The target is an Activator of Hsp90 ATPase homologue 1/2-like C-terminal domain-containing protein from Microbacteriaceae: MSDHARIKGHTVTRTVHIEGSRAHVWRALTDPEVMVKWFGDGVEFAALEPGATGSIHWDDYGSFPIEITEVVPDGSFGFRWSGIPAEQLDEYSTHVRFTLADAGSGTDVTVIESGFDTLPGGTRYRRERLEQNREGWDVELDELALLFEGVTG

The starting design is a 91-residue minibinder: MEVIVKNNVSEEDLKDVKEIIIYIPNSKGSLPNFIKVELEVGGITLEELKEIYRKYVKKYKKSPVFQLVKNGKVIIADFAEEDEELFKELE

Folding the sequences together gives this model.
């Protein structure tokens, strides 16, 4: 499964093949200096460990608080984050989980974002957030994959 | 700063609200992606707030998030009931 992100119930999921080792892909997902090449304009967190807090910043939208939930080196990385700008995590928070698997010449990365069924608002708003983030993960993971395609050198 | 989510915004919640920040989901572009509108207000009734909500739903055909900003507090207003009713009218 590699073409586009999909909605399954109240989750968004996508698997993308990346032409890089698990260790290099792991760094791209967890090192703030690399993350800003595909995900946000600024990234910071206190530590790479469960419970650590931080934020992801977009110049056009502001800062989005995060809390790391899972760190299995070279294996999985998870965090909760707000879907709108805020100073701290709130009811508009969802959970993002990346998993990495060796796949032939590279690494398969699977993202799962969940928790849309608990967002404030009605059924239509929740569906629109799901669809928005489905398209968003298509864009973001394509950008991640491009870091490893030789385009960036 | 205190953030509160309200299912049923009351006239008391609207007291001393000075700004309304409106986030409208946008289905194109990278994460995050929304249209942001900032409205300065000098007081607002619940009826006026609902009319603003209807205005933006009709314009964008999307369900926006409203943040009611007042000193020391942000209230995230949940319009779930109005949203269901309003979209039936639009279709």
């Amino acid at each position: 499964m590699s073409d586009h992100a999909r909605i399954k119930g109240h989750t968004v999921t996508r698997t993308v093949h990346i032409e890089g080792s698990r260790a290099h892909v792991w760094r791209a997902l967890t090192d703030p200096e690399v993350m800003v090449k595909w995900f946000g304009d600024g990234v910071e967190f206190a530590a790479l460990e469960p419970g650590a807090t931080g934020s992801i910043h977009w110049d056009d939208y502001g800062s989005f608080p995060i809390e790391i939930t899972e760190v299995v080196p070279d294996g999985s990385f998870g965090f909760r984050w707000s879907g709108i700008p805020a100073e701290q995590l709130d009811e508009y928070s969802t959970h993002v989980r990346f998993t990495l698997a060796d796949a032939g010449s590279g690494t398969d990365v699977t993202v799962i974002e969940s928790g849309f069924d608990t967002l404030p608002g009605g059924t239509r708003y929740r569906r629109e957030r799901l669809e928005q983030n489905r398209e968003g993960w298509d864009v973001e993971l394509d950008e991640l994959a491009l870091l490893f395609e030789g385009v960036t050198g | 700063m205190e953030v509160i989510v309200k299912n049923n915004v009351s006239e008391e919640d609207l007291k001393d609200v000075k700004e309304i920040i409106i986030y409208i989901p946008n289905s194109k572009g990278s994460l995050p992606n929304f249209i942001k509108v900032e409205l300065e207000v000098g007081g607002i009734t619940l009826e006026e707030l609902k009319e603003i909500y209807r205005k933006y739903v009709k314009k964008y055909k999307k369900s926006p998030v409203f943040q009611l900003v007042k000193n020391g507090k942000v209230i995230i207003a949940d319009f779930a009931e109005e949203d269901e009713e309003l979209f039936k009218e639009l279709e």

The site on the target combines aromatic strand residues (W58, Y61, F64, W81), a largely polar helical stretch from R124 to E140, and loops bearing F39, I84, P85, Y92 and P120. All structures and binding outcomes here are computed rather than measured.

The first mutant makes three binder loop replacements, N26→Y, L31→V and V65→F. Originally, the N26 backbone hydrogen-bonds to target Q132, L31 lies against target W81 and W137, and V65 meets target Y125. The complex is predicted to be less tight than with the starting design, which remains the current lead. No reliable pose emerges, and the loss cannot be assigned to any one replacement.

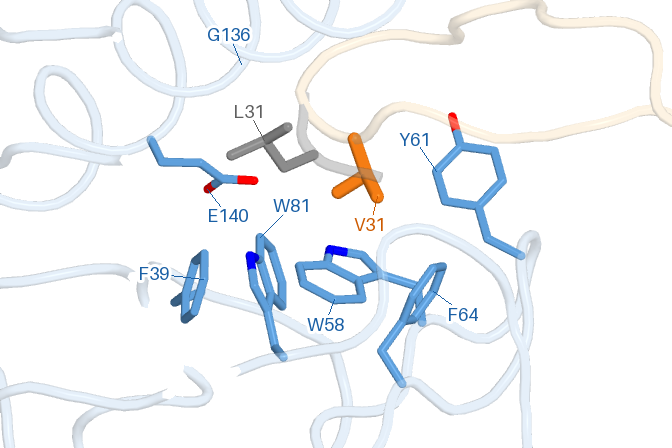
Binder L31→V, with the old side chain gray, the new one orange, and target residues including W58, W81 and E140 blue. Dashes in these pictures mark polar contacts in a single prediction; the text counts only contacts that most of the models share.

The next mutant pairs I21→V, at a strand position without steady target contact, with F87→L, where the binder's helical phenylalanine rests against target R124. Modelled engagement is reduced, and the binder's placement becomes uncertain. Losing an aromatic face against arginine may matter, as may altered packing within the binder.

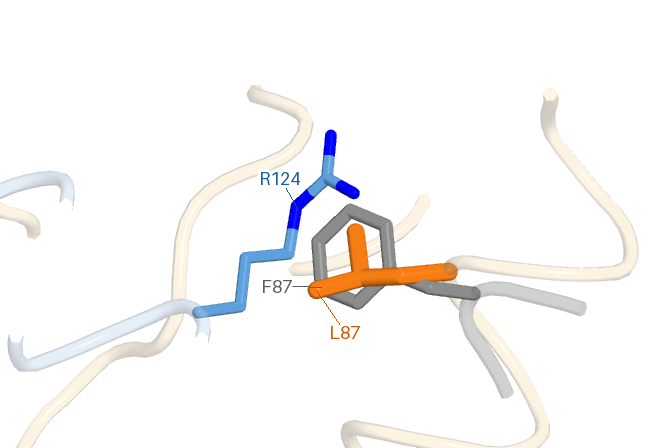
F87→L beside target R124, overlaid on the lead's pose.

S27→K lengthens a binder loop residue that only grazes target E135. The prediction is essentially no change in binding, so serine stays. Although binder D78 gains contact with target G121, the lysine itself scarcely reaches E135 and forms no salt bridge.

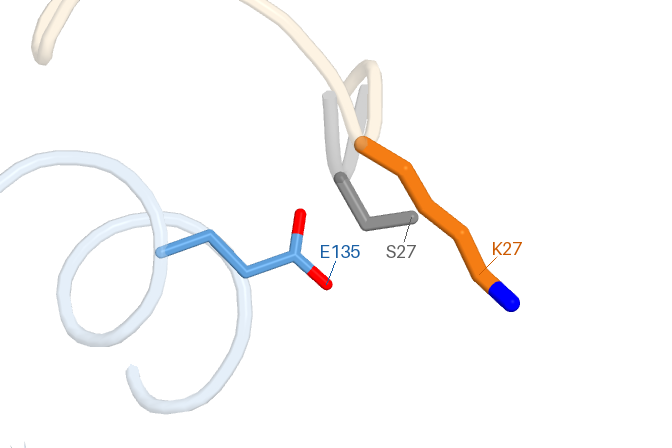
S27→K beside target E135.

F34→R and I76→T make two binder strand residues polar: F34 sits against target Y61 and P85, and I76 against target Y92. The computed interaction loses strength against the current lead. There is no dependable pose, but a charge plausibly suits this ring-lined surface poorly.

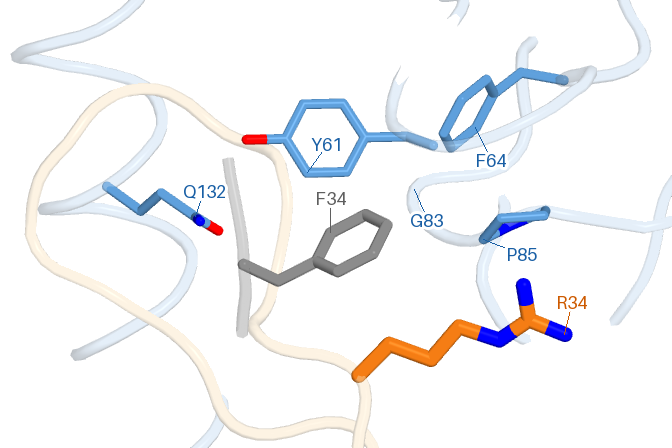
F34→R near target Y61, F64 and P85, overlaid on the lead's pose.

P32→V, K62→E and E91→D alter binder loops. P32 nestles among target W58, Y61 and F64, K62 touches target E128, and E91 has no steady partner. This mutant is predicted to engage less strongly, and its position is unresolved. Repulsion between the new glutamate and target E128 is one possible cause, and lost proline rigidity another.

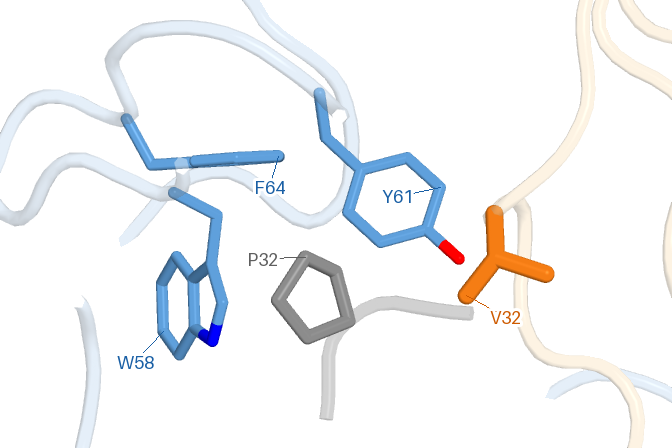
P32→V among target W58, Y61 and F64, overlaid on the lead's pose.

N26→L, P32→N and K61→Q revisit the binder's backbone link to target Q132 and the proline in the aromatic cluster, and change a loop lysine without steady contact. Predicted binding improves, and all three enter the current lead. Binder N32 lies against target F64 and W81 and hydrogen-bonds to target R129 and N133. L26 keeps the backbone link and Q61 stays unengaged, while binder L31 loses its backbone bonds to the target. An amide satisfying polar groups beside the aromatic rings is the likeliest explanation, though its effect is not isolated.

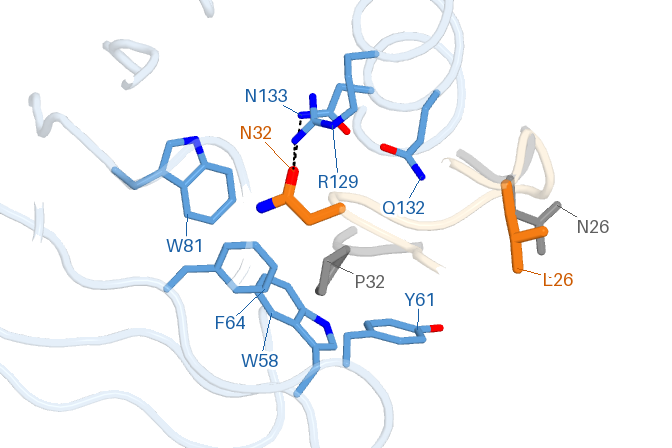
P32→N and N26→L with target F64, W81, R129, Q132 and N133.

K62→Y replaces a binder lysine that now forms a salt bridge with target E128. The complex is expected to be less tight, and no trustworthy pose results. Tyrosine cannot supply the positive charge, an explanation that also fits the earlier glutamate.

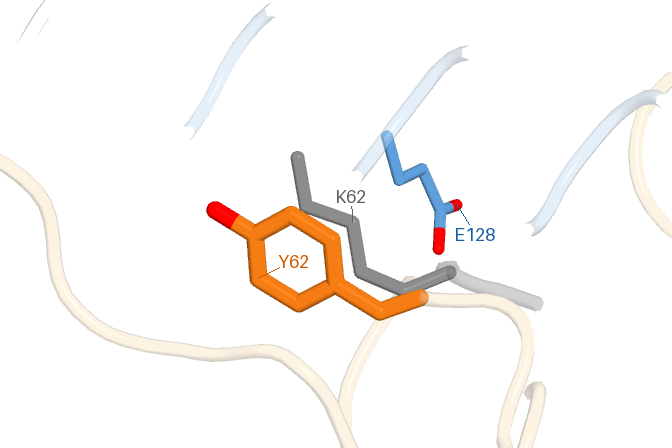
K62→Y beside target E128.

N32→E and E91→I change the binder amide bonded to target R129 and N133, and the terminal glutamate now paired with target R124. Computed engagement is greatly reduced, with no settled placement. Glutamate may be too long, or too costly to bury, at position 32, and the lost salt bridge may add to the penalty.

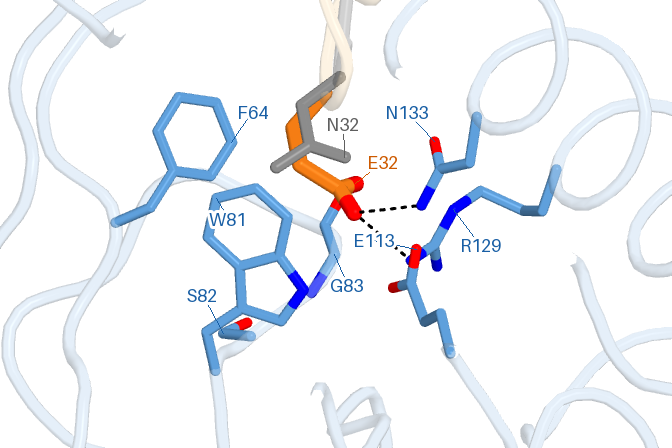
N32→E among target F64, W81, R129 and N133.

S27→K returns on the current lead, where the binder's serine still just brushes target E135. This time the prediction is a loss. The lysine now lies against E135, and binder S30 gains a hydrogen bond to target W58, so the contacts do not explain the result.

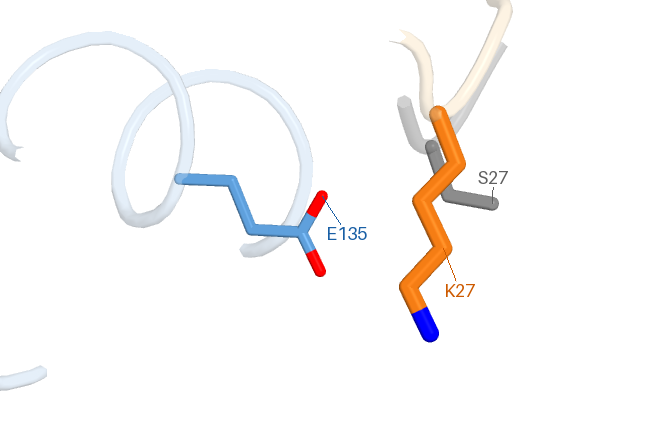
S27→K with target E135.

V5→Y and I76→N affect binder strand residues that both touch target P120, with V5 also meeting target Y92. The modelled interaction keeps about the same strength, and neither is retained. Y5 preserves valine's partners, whereas N76 leaves P120 and only skims target I84. This patch appears fairly tolerant, although opposing effects could cancel.

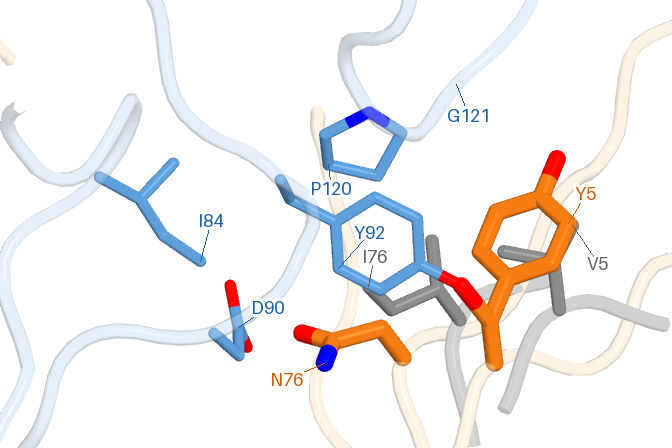
V5→Y and I76→N with target I84, Y92 and P120.

L31→V is next combined with P64→A. Binder L31 occupies a pocket formed by target F39, W81, N133, G136, W137 and E140, while the loop proline hardly meets target Y125. The mutant is predicted to engage far more strongly and becomes the current lead. V31 keeps the pocket contacts, adding target W58 and a backbone hydrogen bond to E140, while A64 remains marginal. The shorter side chain may seat the loop better. However, valine also appeared in the first mutant, so any benefit may depend on its neighbours, and backbone freedom from alanine could contribute.

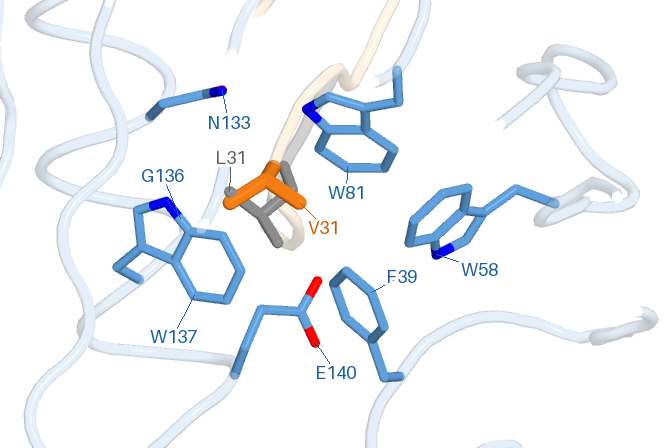
L31→V among target F39, W58, W81, W137 and E140.

S30→G removes the side chain of a binder loop residue that hydrogen-bonds to target W58 and Y61. Modelled binding improves, and glycine is carried forward. G30 only lightly touches target G136, V139 and E140, and binder V31 loses contact with W58. Contacts alone do not account for the gain; glycine may permit a less strained turn.

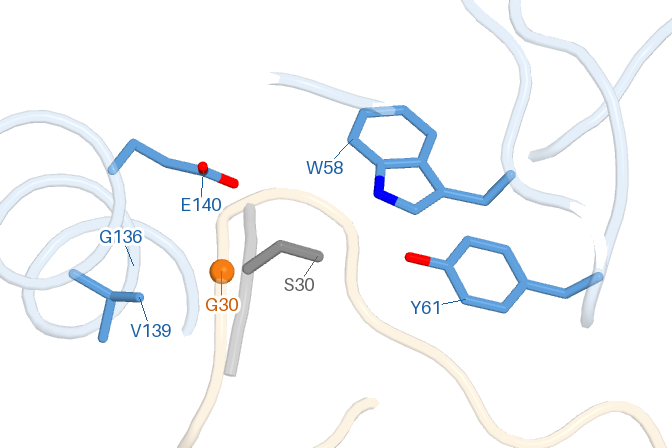
S30→G with target W58, Y61, G136, V139 and E140.

F34→V shrinks the binder strand residue that now spans target Y61, F64, I84, P85 and R129. The predicted complex is far less tight. Valine retains only P85, suggesting that the ring's reach matters and hydrophobicity alone is insufficient.

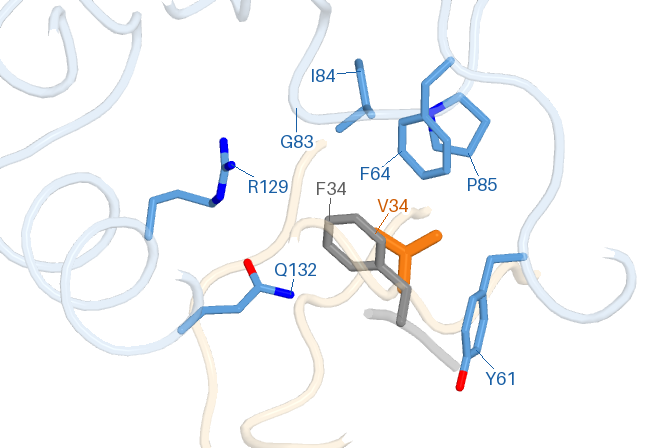
F34→V with target Y61, F64, I84, P85 and R129.

Y23→F together with F34→V changes that same ring and removes the hydroxyl from a binder strand tyrosine lying against target Y61, I84 and P85. Computed engagement falls far below that of the current lead. F23 keeps I84 and P85, V34 makes only glancing contact, and binder N33 loses its hydrogen bond to Y61. Since F34→V is so damaging alone, the hydroxyl's contribution remains unclear.

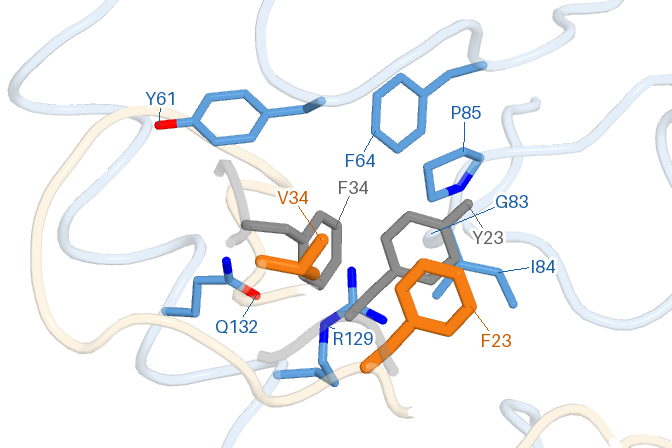
F34→V and Y23→F with target Y61, I84, P85 and Q132.

V5→F enlarges the binder residue beside target Y92 and P120, while N33→V replaces a loop asparagine hydrogen-bonded to target Y61 and, through its backbone, Q132. The prediction is a large loss, without a credible pose. Because tyrosine was tolerated at position 5, losing the asparagine is the more probable cause.

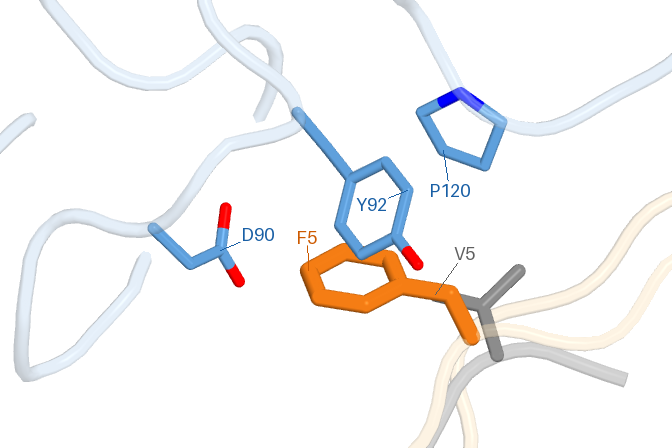
V5→F near target D90, Y92 and P120, overlaid on the lead's pose.

The best design overall carries N26→L, S30→G, L31→V, P32→N, K61→Q and P64→A. Its interface is confidently modelled, and it is predicted to bind far better than the starting design: MEVIVKNNVSEEDLKDVKEIIIYIPLSKGGVNNFIKVELEVGGITLEELKEIYRKYVKKYQKSAVFQLVKNGKVIIADFAEEDEELFKELE

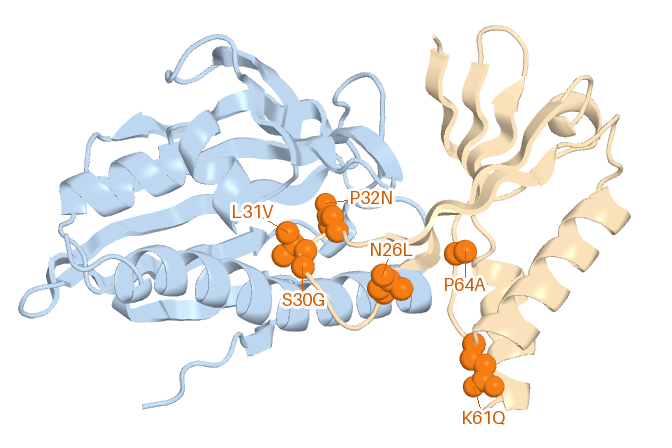
The final complex, with the target pale blue, the binder pale orange and side chains that differ from the start as orange spheres.

Against this target, the predictions favor an interface carried by binder positions 30 to 34: a flexible glycine at 30, a compact hydrophobic residue at 31 beside target W81 and W137, a neutral amide at 32 for target R129 and N133, probably another at 33 for target Y61, and an aromatic ring at 34. Only the preferences at 30 and 34 rest on single replacements. Around this core, they support keeping binder Y23 against target I84 and P85, a positive charge at 62 and, more tentatively, F87 against target R124, while positions 5 and 76 seem permissive. They disfavor shrinking F34 and probably placing a charge at 32 or 34, and they offer no reward for lysine at 27.